# Reshaping an antibody interface on toxin CcdB

A proline, flanked by an aspartate and a pair of alanines, marked the loop of Methylococcus toxin CcdB that this antibody Fv was modelled against. All structures and outcomes described here were computed, and none was measured in an experiment.

Target sequence: MAQFDVYPNPHAGQKHIIPFLLDVQSDLLGALNTTVVVPFYDPAAVSISPIRGLMPVFEVQGQSYVMVSTELAGVPRKRLPPGVANLGVHRSIIMAALDIILTGF

Starting Fv: VH: EVQLVQSGAEVKKPGESLKISCKGSGYTFTDHNIGWVRQMPGKGLEWMGIINIAYSITRYSPSFQGQVTISADKSISTAYLQWSSLKASDTAMYYCARVEADTRPMAFWGQGTLVTVSS VL: DIQMTQSPSSLSASVGDRVTITCRASQSIGSSLNWYQQKPGKAPKLLIYAASNLQSGVPSRFSGSGSGTDFTLTISSLQPEDFATYYCQQNYSVYVTFGQGTKVEVK

A model of the two together, with the target as the first chain:
Amino acid sequence: MAQFDVYPNPHAGQKHIIPFLLDVQSDLLGALNTTVVVPFYDPAAVSISPIRGLMPVFEVQGQSYVMVSTELAGVPRKRLPPGVANLGVHRSIIMAALDIILTGF
Amino acid sequence: EVQLVQSGAEVKKPGESLKISCKGSGYTFTDHNIGWVRQMPGKGLEWMGIINIAYSITRYSPSFQGQVTISADKSISTAYLQWSSLKASDTAMYYCARVEADTRPMAFWGQGTLVTVSS
Amino acid sequence: DIQMTQSPSSLSASVGDRVTITCRASQSIGSSLNWYQQKPGKAPKLLIYAASNLQSGVPSRFSGSGSGTDFTLTISSLQPEDFATYYCQQNYSVYVTFGQGTKVEVK
């Protein structure tokens, strides 16, 4: 498990709307039993991003999804299935969105 | 007041192209997704697809994937449904509807556009 | 693909009757079920969203119930303006589907 791994959402009641979860927790905290994830929503279920850069779009397995940065959640690592992608190449865009959440900039 | 006003009825021949429109007013157009619904004469409602206006990202029913194109022009608050080559079986009423942000029902509907395709 | 099956396909009723229409999903959809009314030549009108919530401006004689796979629309006392076709719709998935419709006719 690594920072910016993308996991299928294991929650049966959510996965039709939130197909994936992005792990944003630092690798330095990899020994913790939990990790911090951000939901990737199907664009058909998302109304709007009110702030530029807050809710960026990423491609996973050939389709586009919306990173809904305002819905950060801690999840047990043991509940996450194997990852399907790593978005580390998009670190700057991901971190910028999280910075808006944490600092307002 | 939220309104969706669709373009007028169309009479076409097989093989012709067509683009019909749905203009939203009374709200911020980019705040809501627009869905398209087909109703063939004497038949029920069929969901065709949806567009996220803000991102210009579409999702299509499997039955309509590759058969139509859904698009929008944010500058004039208008969504579109278009065919590159109409078939007689495309004869139907076509509705656009605004999808609500919370639980996503289709609460506001256009008046419909009747498309007739005949030789 | 989530299939929605309505029962009955049509029914005849009189003003004042209690009318029930059922809708069954091919898999659990939680409470993500909406009901629409359509009159001839008119666009559909939303009645009930999220299984049981009455849309603004809809008369209180309309009610919805159910969760999971089985849902019911009830009209407690049918009025002349209620003769119409009724559709259920699941929006549990972003790939929405409608039931085939139930026509409510004057007896």

HC and LC denote the antibody's heavy and light chains, each numbered sequentially. Residues without either prefix belong to the target.

At the start, HC Asn33 and HC Asn52 hydrogen-bonded to the backbone of the loop around Pro43, and HC Arg59 formed a salt bridge with Asp42. HC Tyr55 lay against the strand residues Val57 and Val66, while LC Tyr92 reached His16 in another loop. Each design was made from the incumbent, the best so far, and compared with it.

## Design 1: HC A54Y + LC Y92L

With HC A54Y + LC Y92L, the modelled interface improved, and this design became the incumbent. In CDR-H2, HC Ala54 had only grazed Ile48, whereas the larger tyrosine rested against Ser49. In CDR-L3, LC Leu92 kept the contact with His16 but lost the tyrosine's hydrogen bond to the Ala12 backbone. This comparison alone could not divide the credit between the swaps.

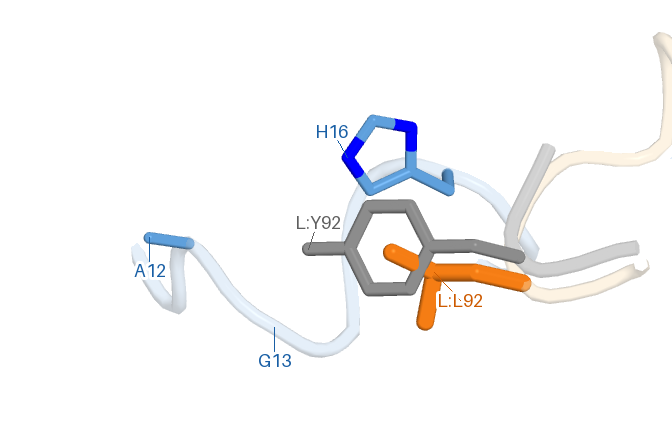
LC Y92L beside Ala12, Gly13 and His16, with the old side chain gray, the new one orange and target residues blue. Here and below, any dashes link polar atoms that lie close in one sampled model; the text counts only contacts that most of the models share.

## Design 2: HC Y54R

HC Y54R made the modelled interface deteriorate sharply. Arginine still lay against Ser49 and also reached Pro50, so lost contact did not explain the result. A flexible, charged chain may have suited this uncharged stretch less well than a flat ring.

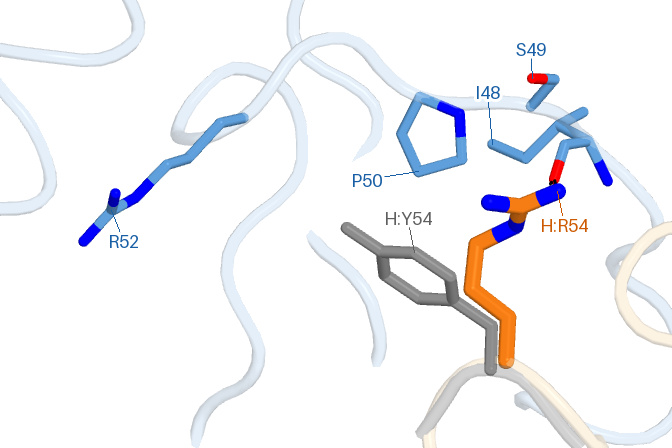
HC Y54R with Ile48, Ser49, Pro50 and Arg52.

## Design 3: HC N52L

The modelled interface deteriorated severely after HC N52L. This CDR-H2 asparagine had touched Pro43 and hydrogen-bonded to the backbone of Pro43 and Val46. Leucine is similar in size but has no polar group for such bonds, a plausible cause, although the variant could not be placed reliably on the target.

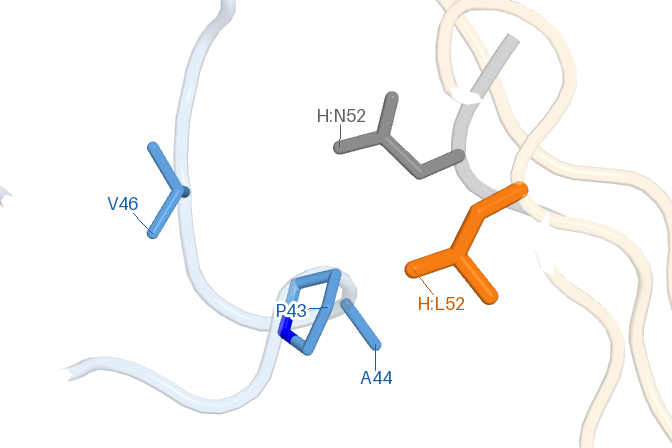
HC N52L near Pro43, Ala44 and Val46.

## Design 4: HC R59K + LC L92V

Under HC R59K + LC L92V, the modelled interface deteriorated markedly. In CDR-H2, lysine preserved the Asp42 salt bridge and hydrogen-bonded to Gln63, but gave up arginine's packing against Asp42 and Pro43 and its bond to the Ser64 backbone. The shorter LC Val92 merely brushed His16 and Ile17, while HC Tyr55 gained contact with Ile48. Either swap could have been responsible; retaining the salt bridge did not protect the design.

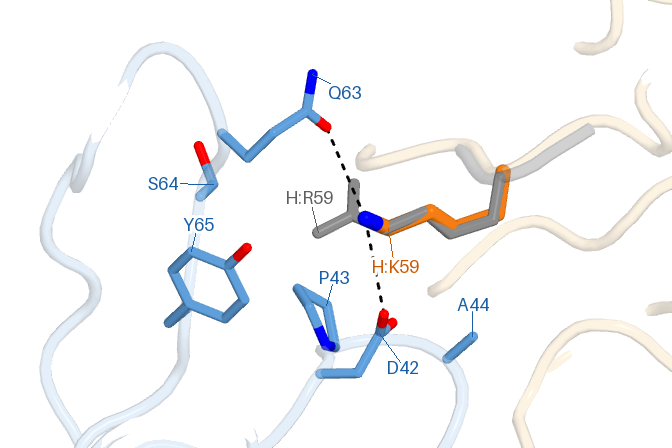
HC R59K among Asp42, Pro43, Ala44, Gln63, Ser64 and Tyr65.

## Design 5: HC R104V

A large deterioration of the modelled interface followed HC R104V. The CDR-H3 arginine had leaned on Ala45, while valine made no lasting contact with the target. Since alanine offers no charged partner, the arginine's reach was probably what counted.

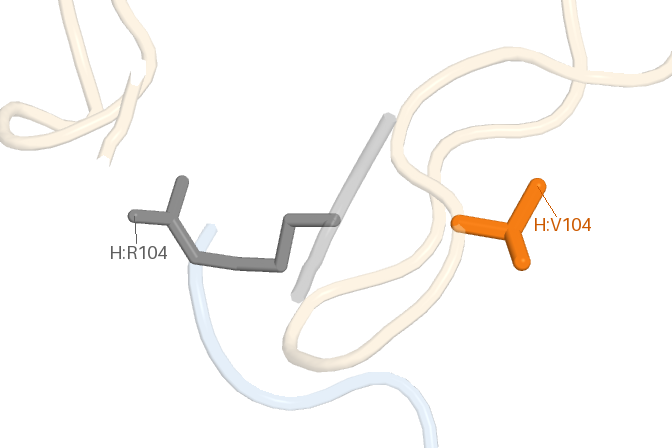
HC R104V, with the old binder overlaid on the new pose and no target residue close enough to draw.

## Design 6: HC I50F

HC I50F improved the modelled interface and was carried forward as the incumbent. In CDR-H2, isoleucine had touched Ala44, and phenylalanine covered Pro43 as well. Aromatic faces pair well with proline rings, which may explain the gain.

Nearby contacts shifted too. HC Arg59 picked up Gln63 and stopped packing against Asp42, though their salt bridge remained. HC Asn33 lost its bond to the Val46 backbone, and LC Val94 lost touch with Ala45.

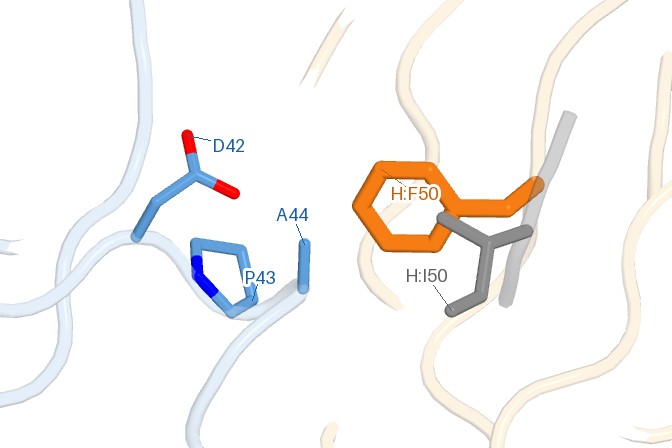
HC I50F beside Asp42, Pro43 and Ala44.

## Design 7: LC Y95F

When LC Y95F removed a hydroxyl from CDR-L3, the modelled interface deteriorated. Tyrosine had only skimmed Gln63, and phenylalanine held no persistent target contact. So faint a contact offered little explanation for the decline.

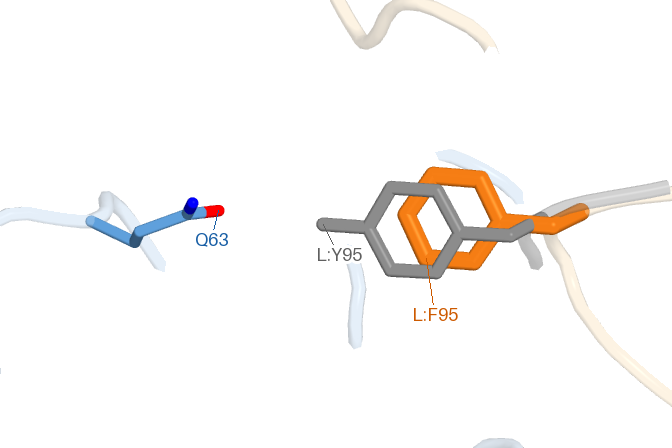
LC Y95F with Gln63.

## Design 8: HC Y54A

Restoring the original alanine with HC Y54A caused the modelled interface to deteriorate steeply. In the incumbent, the tyrosine lay along Ile48 and Ser49 and hydrogen-bonded to the Ser49 backbone, whereas alanine touched only Pro50. This swap isolated the tyrosine's contribution and, together with Design 2, suggested that the loop favored a broad ring here.

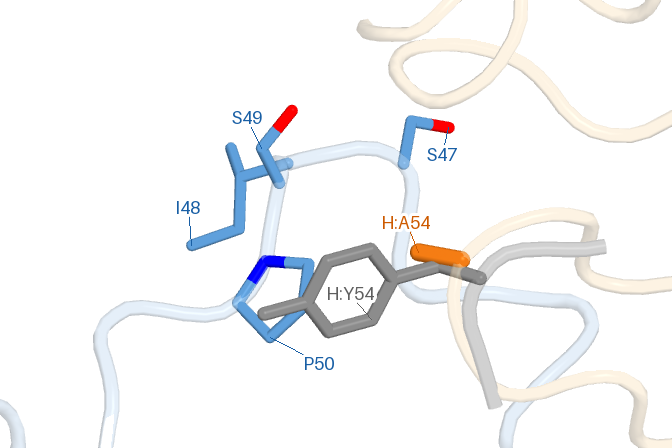
HC Y54A alongside Ser47, Ile48, Ser49 and Pro50.

## Design 9: HC Y55R + LC S93H

The pair HC Y55R + LC S93H brought a major deterioration in the modelled interface. HC Tyr55 in CDR-H2 had covered Val57 and Val66 and bonded to the Met55 backbone, while LC Ser93 in CDR-L3 had scarcely met His16. The variant's position on the target was uncertain. Putting a charge against valines seemed the likelier problem, but neither swap was tested alone.

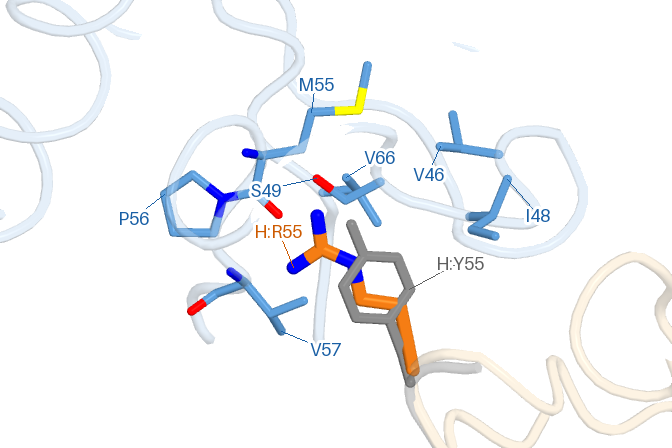
HC Y55R, overlaid on the earlier design's pose, with Val46, Ile48, Ser49, Met55, Val57 and Val66.

## Design 10: HC F50N

With HC F50N, the modelled interface deteriorated greatly. Asparagine kept none of the ring's steady contact with Pro43 and Ala44. HC Asn33 also lost its bond to the Pro43 backbone, though it now pressed against Ala44. The order of phenylalanine, then isoleucine, then asparagine suggested a preference for nonpolar bulk.

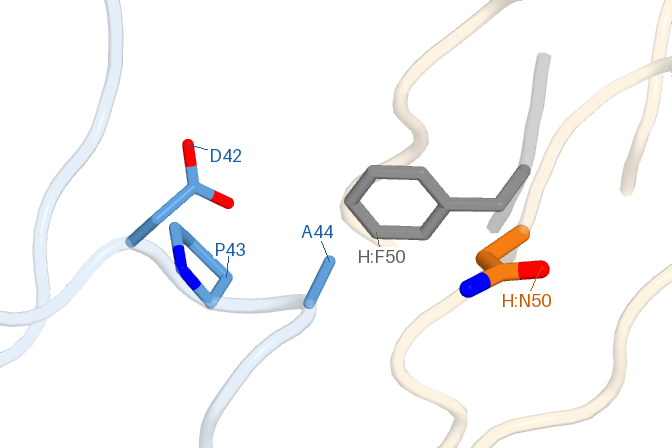
HC F50N near Asp42, Pro43 and Ala44.

## Design 11: HC N52T + LC S93R

HC N52T + LC S93R left the modelled interface badly deteriorated. No dependable arrangement of the complex emerged. Threonine is polar, but shorter and branched, and may have been unable to reproduce asparagine's bonds to the Pro43 and Val46 backbone. That reading fitted Design 3, although the bulky LC Arg93, replacing a serine at the edge of His16, could also have contributed.

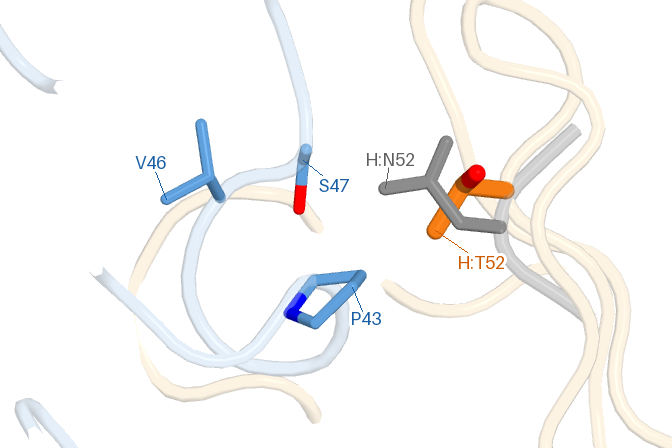
HC N52T with Pro43, Val46 and Ser47.

## Design 12: HC N33I

The modelled interface deteriorated substantially with HC N33I. In the incumbent, this CDR-H1 asparagine hydrogen-bonded to the backbone of Pro43 and Ala44. Isoleucine only rested against Ala44, and HC Tyr54 lost its packing against Ser49. Nonpolar contact apparently could not replace those backbone bonds.

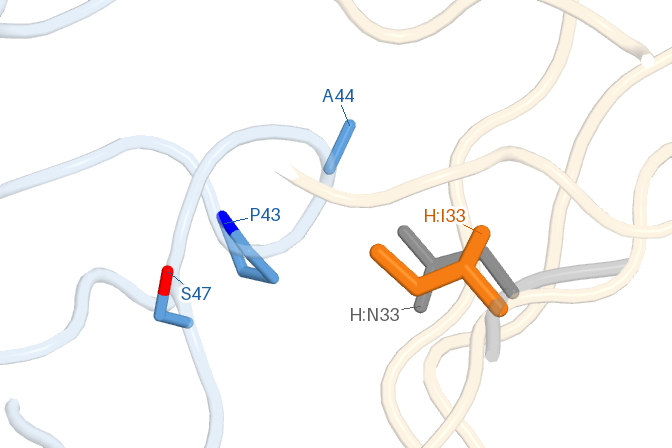
HC N33I beside Pro43, Ala44 and Ser47.

## Design 13: HC I57K

After HC I57K, the modelled interface deteriorated sharply. The CDR-H2 isoleucine had nestled among Pro43, Val57 and Ser64, and the lysine variant could not be positioned with confidence. A charge was probably costly on this largely nonpolar patch.

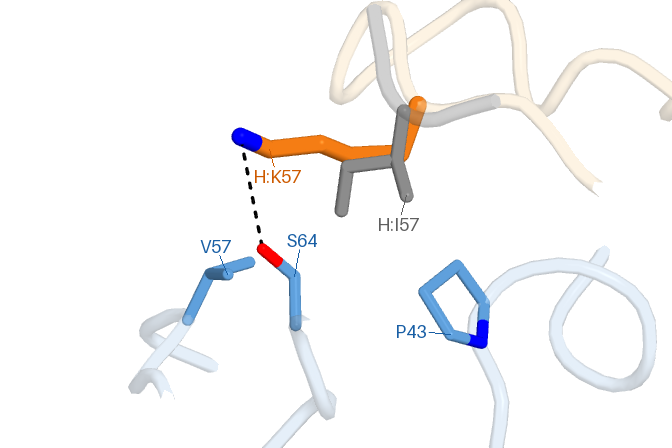
HC I57K among Pro43, Val57 and Ser64.

## Design 14: HC R59P

HC R59P produced a severe deterioration of the modelled interface. Arginine had paired with Asp42, lain against Pro43 and Gln63, and bonded to the Ser64 backbone. The variant yielded no trustworthy placement. Proline lacks both the charge and the reach for those interactions, and may also have distorted the antibody's backbone.

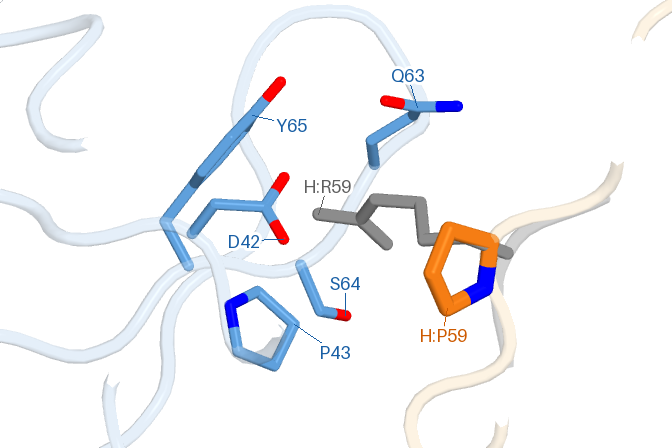
HC R59P, overlaid on the earlier design's pose, with Asp42, Pro43, Gln63, Ser64 and Tyr65.

## Design 15: LC L92Y

Restoring the original tyrosine with LC L92Y improved the modelled interface, making this design the incumbent. Leucine had simply rested against His16. Tyrosine did so too and added a hydrogen bond, now to His16 rather than the Ala12 backbone. A polar aromatic side chain seemed to suit the histidine, and the result suggested that Design 1 owed its gain to HC A54Y.

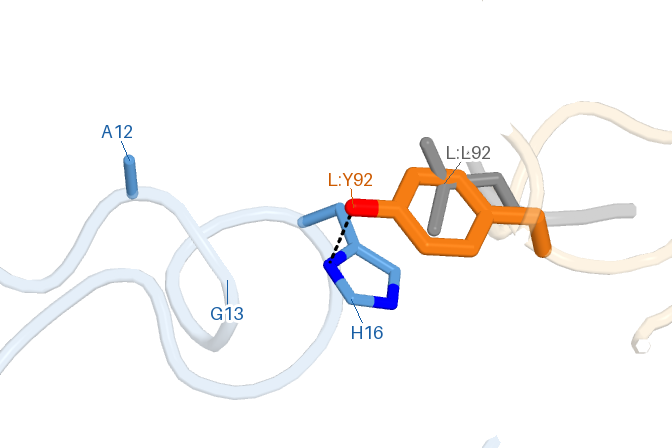
LC L92Y with Ala12, Gly13 and His16.

## Design 16: LC V94R

With LC V94R, the modelled interface deteriorated heavily. The CDR-L3 valine had fitted against Asp42 and Ala44. Arginine formed no salt bridge with Asp42, instead touching and hydrogen-bonding to Gln63. HC Asn33 lost its bond to the Ala44 backbone, and HC Asn52 and HC Arg59 stopped packing against Pro43, suggesting that the long side chain unsettled the fit around the loop.

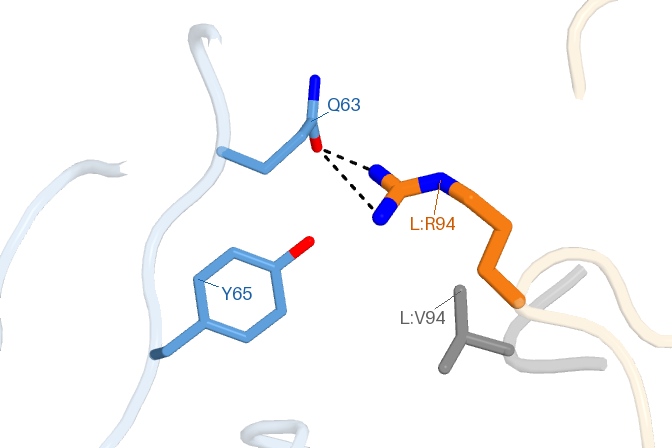
LC V94R, with the old binder overlaid on the new pose, near Gln63 and Tyr65.

## The resulting antibody

Design 15 was the best overall. It differed from the start only by HC I50F + A54Y, since LC position 92 had returned to tyrosine. Its modelled interface was greatly improved over the starting one and was predicted with confidence.

Final Fv: VH: EVQLVQSGAEVKKPGESLKISCKGSGYTFTDHNIGWVRQMPGKGLEWMGFINIYYSITRYSPSFQGQVTISADKSISTAYLQWSSLKASDTAMYYCARVEADTRPMAFWGQGTLVTVSS VL: DIQMTQSPSSLSASVGDRVTITCRASQSIGSSLNWYQQKPGKAPKLLIYAASNLQSGVPSRFSGSGSGTDFTLTISSLQPEDFATYYCQQNYSVYVTFGQGTKVEVK

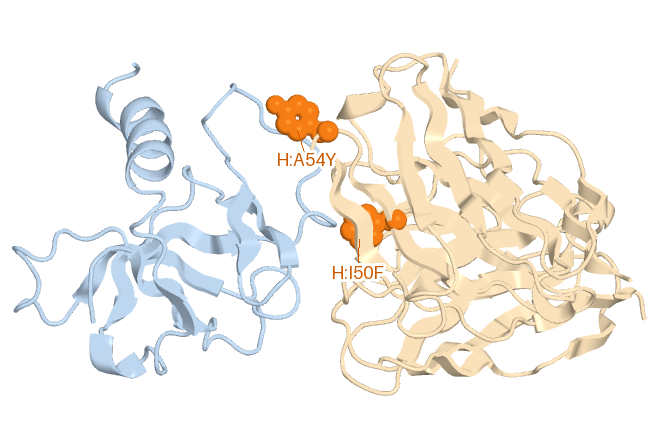
The whole final complex, with the target pale blue, the binder pale orange and side chains that differ from the start as orange spheres.

## What this target wanted from a binder

The predictions favored a close fit around the loop from Asp42 to Ser49. Asparagines at HC 33 and 52 bonded to its backbone, phenylalanine at HC 50 covered Pro43 and Ala44, and tyrosine at HC 54 lay along Ile48 and Ser49. They also favored arginine at HC 59 to link Asp42 with Ser64, a long side chain at HC 104 to reach Ala45, and a compact valine at LC 94.

Beyond that loop, the models favored isoleucine at HC 57 against Pro43 and Val57, tyrosine at LC 92 against His16, and tyrosine at LC 95 for less obvious reasons. HC Tyr55 over Val57 and Val66 also appeared worth keeping, though it was changed only in a pair.

The predictions argued against replacing the backbone-binding asparagines with nonpolar residues, shrinking the aromatic rings, or introducing positive charges at HC 54, HC 57 or LC 94, even with Asp42 nearby.